Biochemist: The starting design is a 115-residue nanobody against an MT-A70 family methyltransferase from Actinomycetes.

Target: MTKSQNNRSKREAAYPRGTRYGCILMDVPLDIGQRGPNGAERHYPLLSSARIQELPVAELAADDCALWYWVYNGAIKEGIETVEKFGFKYRSILTWIKPRLGMGGTLRQQTEHLILATRGRPALKFRSQGTWMYAPLQDHSHKPEEQFAVIERMYDGPYLEMFARRRPLSDKPWHVWGDSIDSDIVVPGFPVPSDGRHGREARHE

Nanobody: QLQLVESGGGLVQAGGSMRLSCAASRNIADDYVGWHRQAPGKQRELVAKIVLGGTAEADSVKGRFTISRDNTKNTVYLQMNSLKVEDTAVYYCAAQPFNSKDRYWGQGTQVTVSS

Co-folded model of the target and the binder:
Amino acid sequence: MTKSQNNRSKREAAYPRGTRYGCILMDVPLDIGQRGPNGAERHYPLLSSARIQELPVAELAADDCALWYWVYNGAIKEGIETVEKFGFKYRSILTWIKPRLGMGGTLRQQTEHLILATRGRPALKFRSQGTWMYAPLQDHSHKPEEQFAVIERMYDGPYLEMFARRRPLSDKPWHVWGDSIDSDIVVPGFPVPSDGRHGREARHE
Amino acid sequence: QLQLVESGGGLVQAGGSMRLSCAASRNIADDYVGWHRQAPGKQRELVAKIVLGGTAEADSVKGRFTISRDNTKNTVYLQMNSLKVEDTAVYYCAAQPFNSKDRYWGQGTQVTVSS
Repeated sequence: MTKSQNNRSKREAAYPRGTRYGCILMDVPLDIGQRGPNGAERHYPLLSSARIQELPVAELAADDCALWYWVYNGAIKEGIETVEKFGFKYRSILTWIKPRLGMGGTLRQQTEHLILATRGRPALKFRSQGTWMYAPLQDHSHKPEEQFAVIERMYDGPYLEMFARRRPLSDKPWHVWGDSIDSDIVVPGFPVPSDGRHGREARHE
Repeated sequence: QLQLVESGGGLVQAGGSMRLSCAASRNIADDYVGWHRQAPGKQRELVAKIVLGGTAEADSVKGRFTISRDNTKNTVYLQMNSLKVEDTAVYYCAAQPFNSKDRYWGQGTQVTVSS
């Protein structure tokens, strides 16, 4: 019996599962050449804009989909270009206002931005969302949990977070994908460690 | 249509352990499955959830509760350790086919933690 012919791995079941997502959230590790004053070490690999634009976001998205794309201030232009490269139309920005002043050479960083872009005509369920959220900092540069409530009240799922570092604690159906998490999908051309996690356990026939 | 039946609740002394079971009428390996709880006068809250690649637990129970599943029995479990009086609630199992808005709930099982 060959293992490849009997493999019912997560890869076979995860992508495509017949699921095309109504919302995709991305916290990309973008490399734009920006450097902090301390040359702060990075805790994870960065990707160029060109590499990020190779992600199969259009294949993952439903025909009607809202894309939510995190950027720092210095990357807003590149972020808008990237979401448009994925086939989405830029709509707005939701700004995360942080409680403390960060680094910066001209204006000190105190905000990060969640670009909203859409494809097709996703049904907008909530029309009173403002363009900012105030939320406390968390360790390890996690984005605020409030993002999930915003996304969930505005648009239907199913939901995907790409480059996730923790699984959203939400009662809505989220899949996750990332380097440091047990991913729910396989993204062709972007392998992650959990892609091969199964297949060696010996509960075989 | 999906039916869910919770079991395993009851009375337990603070510091004790208990395992809840949620038996499903069909295979739920690909579904979103969550355990929720509702204390008297409170809103229902998510306690733990399991999806294909992993699990998540609410901060209030992290390190004490563990969700798992046995797909050969179509059953999801909630192992509750180091129980506290504030864990007293009706515990509900919920499942949702991932590509569906339809959510199915069990009828709940009471957990009472005495001091």

How does it sit?

Structural biologist: None of these binders has been made or tested; structures and binding effects alike are computed. Numbering runs sequentially along each chain, not by an antibody scheme.

The nanobody lies along the target loop from Arg167 to Trp174. Its Lys49 hydrogen-bonds to the loop's backbone, its Arg103 forms a salt bridge with target Asp171, and its Tyr32, Gln96 and Phe98 gather around target Pro173. Binder Lys101 pairs with target Asp156.

Biochemist: Compared with that design, does G53H improve binding?

Structural biologist: Yes, predicted binding improves. Gly53, in CDR2, offers a backbone hydrogen bond to target Asp184. Histidine instead rests against target His198 and hydrogen-bonds to Glu201, so the gain plausibly comes from reaching surface that glycine cannot. This mutant becomes the current lead.

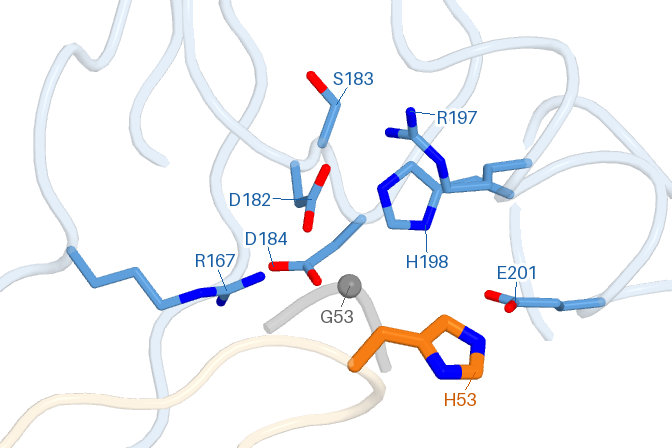
G53H, with the old residue in gray, the new in orange, and target residues including Asp184, His198 and Glu201 in blue. Throughout, dashed lines are the polar contacts of just the one model drawn; the text goes by what most predictions agree on, which may be fewer bonds.

Biochemist: Does G54D/R103K undermine what the current lead does well?

Structural biologist: Yes, it is predicted to undermine binding severely, leaving no reliable placement. Gly54 in CDR2 only grazes target Arg167, while Arg103 in CDR3 holds target Asp171 by both side chain and backbone. Lysine keeps the charge but may not reproduce that grip, and the new aspartate may repel target Asp182 and Asp184. Either could be responsible.

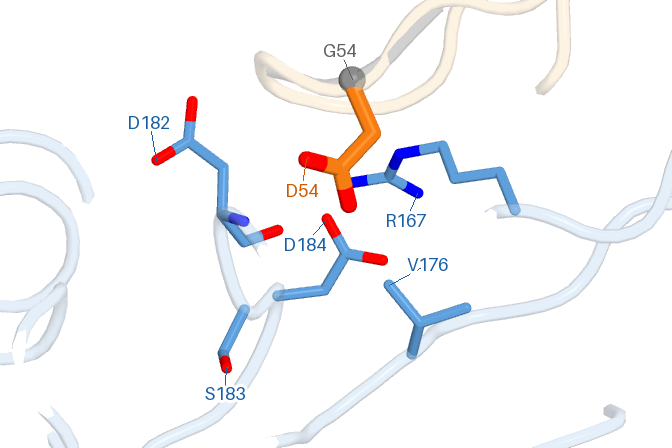
G54D beside target Arg167, Asp182 and Asp184.

Biochemist: Imagine the current lead with only L52A/H53G. How would its affinity compare?

Structural biologist: Predicted affinity is far lower, with no dependable binding mode. These CDR2 substitutions remove the side chains that meet target Asp184, His198 and Glu201. The starting design docks with Gly53, so shortening Leu52 probably contributes, though it is never changed alone.

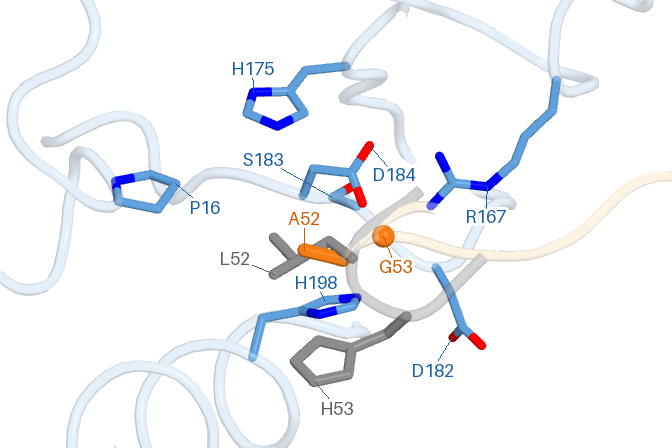
L52A/H53G near target His175, Asp184 and His198.

Biochemist: Is Y32F/H53G a gain or a loss?

Structural biologist: A predicted loss. Tyr32, in CDR1, lies against target Asp171 and Pro173 and hydrogen-bonds to the Asp171 backbone. Phenylalanine, lacking the hydroxyl, keeps only the proline contact. Binder Gly53 recovers its bond to target Asp184 but gives up His198 and Glu201. Both substitutions may cost something.

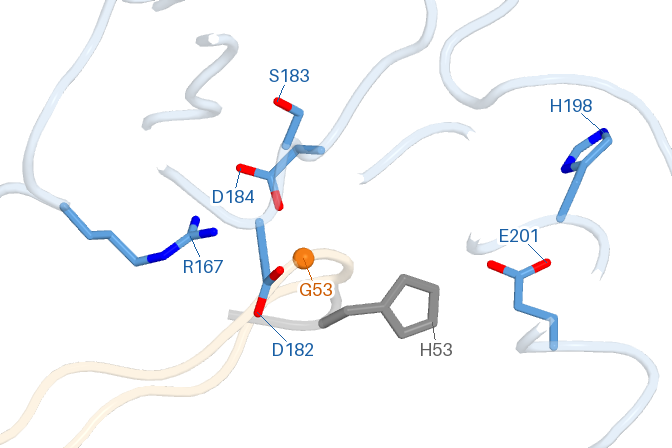
H53G near target Asp184, His198 and Glu201.

Biochemist: Should I expect N99R to boost binding?

Structural biologist: No, expect a steep decline, with the complex left uncertain. Asn99, in CDR3, merely brushes target Thr19 and Pro158, so lost contacts explain little. A long, positive side chain may be unwelcome near target Arg17 and Arg20.

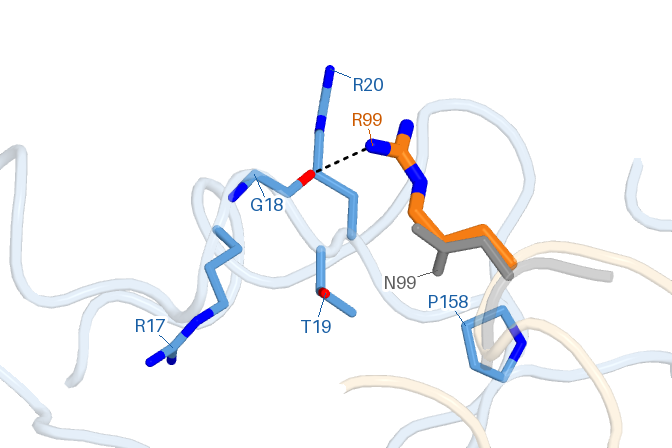
N99R beside target Arg17, Thr19, Arg20 and Pro158.

Biochemist: Does F98I improve on the current lead?

Structural biologist: No, predicted binding falls sharply, and no convincing fit emerges. The ring of Phe98, in CDR3, spreads across target Thr19, Tyr21, Pro158, Pro173, Trp174 and His175. Isoleucine is also hydrophobic, but smaller and branched, and may cover this patch poorly in the current lead's arrangement.

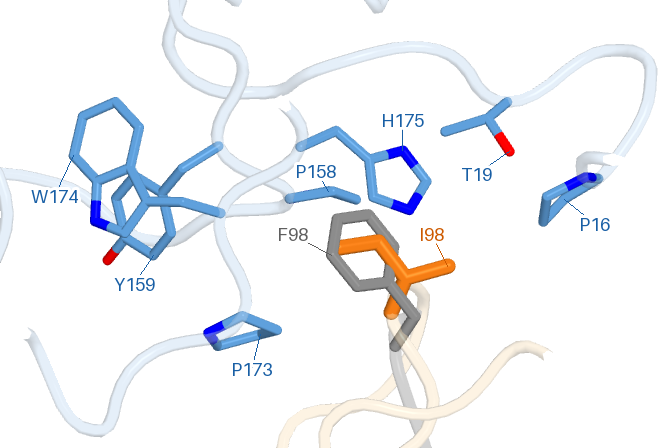
F98I among target Thr19, Pro158, Pro173, Trp174 and His175.

Biochemist: Does D30Y/A56D undermine the interface?

Structural biologist: Yes, badly, according to the prediction, which cannot settle on a placement. Tyrosine cannot keep the salt bridge from Asp30, in CDR1, to target Arg17. Ala56, in CDR2, sits lightly against target Arg167, Pro168 and Leu169, where aspartate might bury a charge. The two effects cannot be separated.

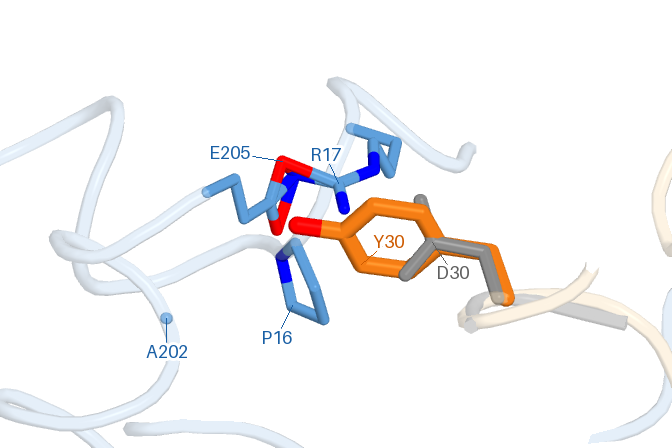
D30Y near target Pro16 and Arg17.

Biochemist: Suppose the only difference is K49Y/V51W. What happens to affinity?

Structural biologist: Computed affinity is much lower, and the docking is unreliable. In CDR2, Lys49 donates hydrogen bonds to the backbone of target Pro168 and Ser170, while Val51 just reaches target Arg167, Trp174, His175 and Asp184. Tyrosine removes the bonding amine, and two bulky aromatics may crowd the loop.

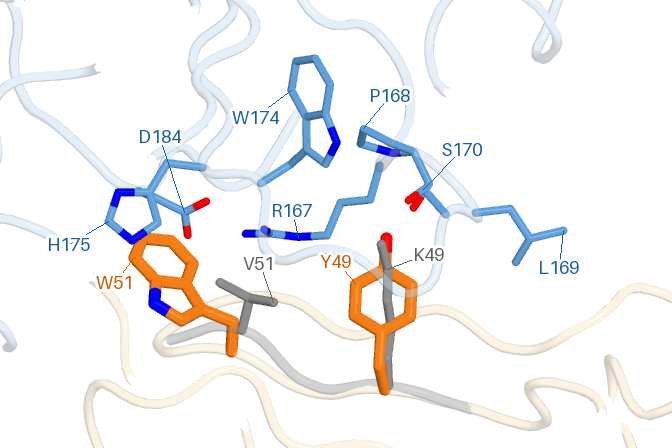
K49Y/V51W beside target Pro168, Ser170, Trp174 and His175.

Biochemist: Would you call L52F/A58D a gain or a loss?

Structural biologist: A large predicted loss, without a clear bound arrangement. Both positions are in CDR2. Leu52 leans on target Asp184, where a rigid ring may not fit, and Ala58 skims target Leu169, a poor partner for a carboxylate. Neither explanation is isolated.

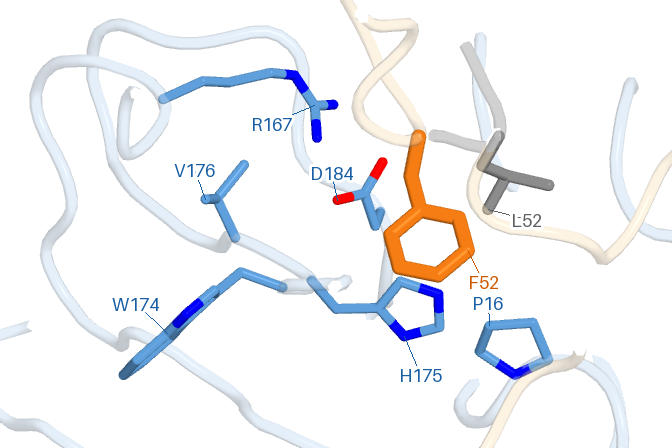
L52F near target Trp174, His175 and Asp184.

Biochemist: Is F98L likely to boost binding?

Structural biologist: No, expect a large decline, with no trustworthy fit. Like isoleucine, leucine lacks the flat face that binder Phe98 presents to the patch around target Pro158 and Trp174. Hydrophobicity alone seems insufficient in this lead.

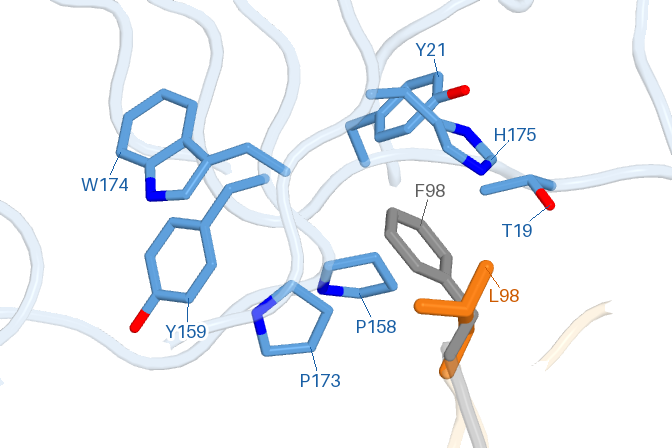
F98L among target Tyr21, Pro158, Pro173 and Trp174.

Biochemist: Does Y32Q/P97G bind better than the current lead?

Structural biologist: Yes, modelled binding improves. Where binder Tyr32 hydrogen-bonds to the backbone of target Asp171, glutamine's amide reaches that of Ser170 too, while staying against Pro173. In CDR3, Pro97 has no lasting target contact, and glycine only grazes Pro173, though its flexibility may help the nanobody settle. Binder Val51 and Ala56 also close onto target Arg167 and Leu169, respectively. The credit belongs to the pair, which joins G53H in the current lead.

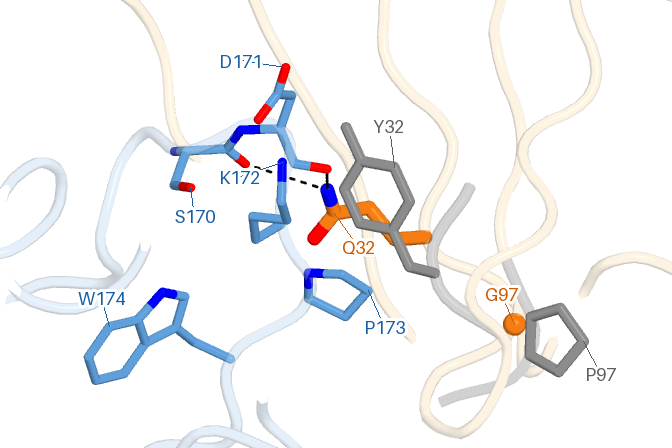
Y32Q/P97G beside target Ser170, Asp171 and Pro173.

Biochemist: Does V51L/F98I undermine what this lead achieves?

Structural biologist: No, it is predicted to build on it. Binder Val51 rests on target Arg167, whereas Leu51 makes a backbone hydrogen bond to that residue and extends to Pro173 and Trp174. Binder Ile98 gives up target Thr19 and Tyr21 but keeps Pro158, Pro173, Trp174 and His175. Binder Leu52 also gains contact with target His175 and Asp184.

F98I alone fares very poorly in the earlier lead, so context matters. The larger Leu51 may compensate on the same hydrophobic patch, but Gln32 and Gly97 could also help accommodate isoleucine. Both substitutions pass into the current lead.

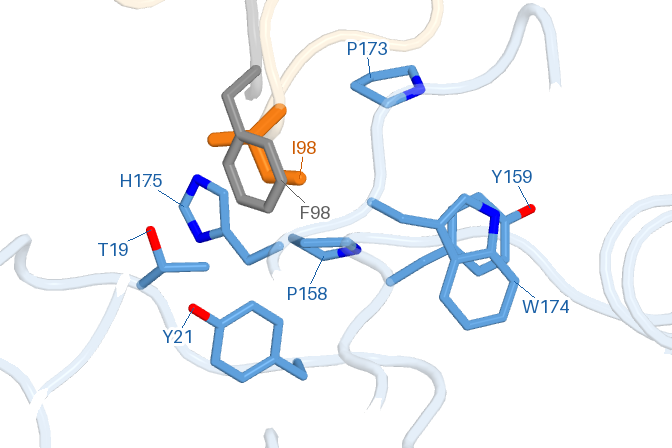
F98I among target Pro158, Pro173, Trp174 and His175.

Biochemist: Picture this lead with Q32K/A56M. How does affinity compare?

Structural biologist: It is predicted to be far lower, with no credible docking. Lysine replaces the binder amide that bonds to the backbone of target Ser170 and Asp171, and brings positive charge near target Lys172. Methionine may be too long where binder Ala56 already meets target Leu169. Either could spoil the fit.

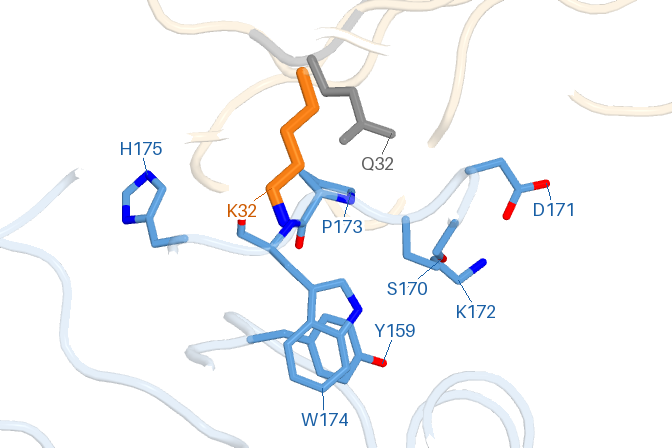
Q32K beside target Ser170, Asp171, Lys172 and Pro173.

Biochemist: Is H53Q/A56L a gain or a loss for binding?

Structural biologist: A heavy loss in the prediction, with the placement unresolved. Binder His53 now lies against target Asp182 and His198, hydrogen-bonding to the latter. Glutamine can hydrogen-bond but has no ring to pack, and leucine at binder position 56 may crowd target Leu169. Their shares are unknown.

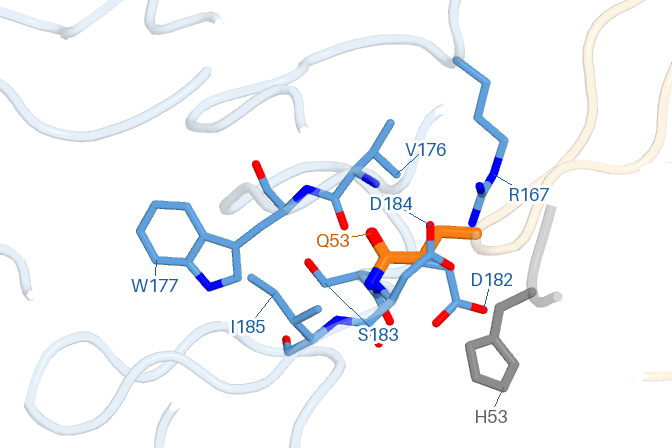
H53Q near target Arg167, Asp182 and Asp184.

Biochemist: Should I expect a boost from K49Q?

Structural biologist: No, expect a sharp drop, with no well-defined complex. Binder Lys49 still bonds to the backbone of target Pro168 and Ser170. Glutamine is shorter and neutral, which suggests that those carbonyls need lysine's reach, its charge or both.

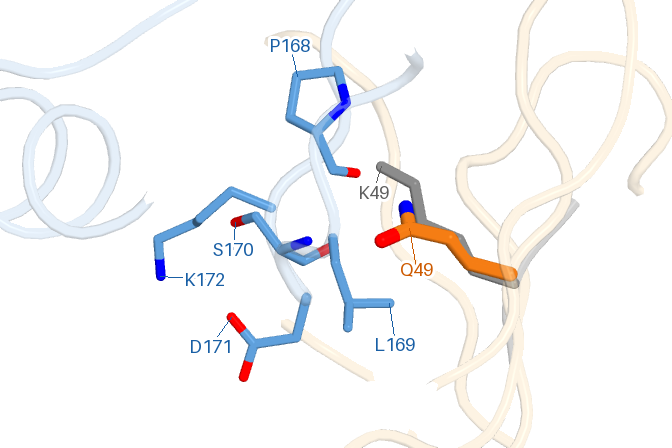
K49Q beside target Pro168, Leu169 and Ser170.

Biochemist: Which design is best overall?

Structural biologist: The one carrying Y32Q/V51L/G53H/P97G/F98I. Its predicted binding is far better than the starting design's, and its interface is modelled with confidence.

Sequence: QLQLVESGGGLVQAGGSMRLSCAASRNIADDQVGWHRQAPGKQRELVAKILLHGTAEADSVKGRFTISRDNTKNTVYLQMNSLKVEDTAVYYCAAQGINSKDRYWGQGTQVTVSS

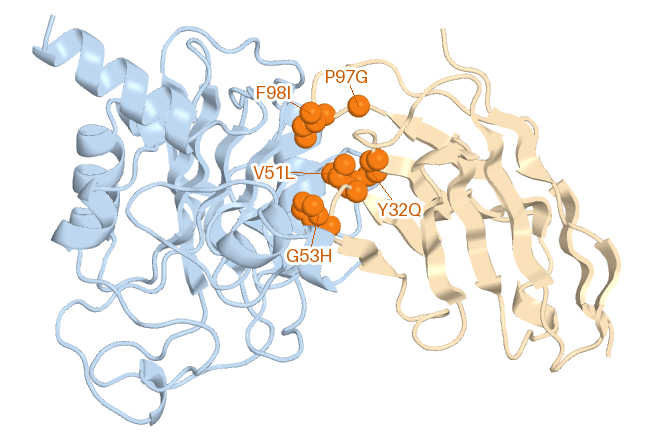
The whole final complex, with the target in pale blue, the binder in pale orange and the side chains that differ from the start as orange spheres.

Biochemist: What does this target want from a binder?

Structural biologist: The predictions favor hydrogen-bond donors along the target backbone at Pro168, Ser170 and Asp171, supplied by binder Lys49, Gln32 and Arg103. They retain salt bridges from binder Arg103 and Lys101 to target Asp171 and Asp156, respectively. They also favor hydrophobic cover over target Pro173, Trp174 and His175, here from binder Leu51, Leu52 and Ile98, with binder His53 reaching target His198.

They disfavor replacing binder Lys49, putting arginine at position 99, or removing the ring at 98 without supporting substitutions. Position 56 seems safest as alanine, and added aspartates in CDR2 fare poorly, although both lessons rest on paired substitutions. A side chain is best judged with its neighbors, since one that fails in one lead can belong in a better one.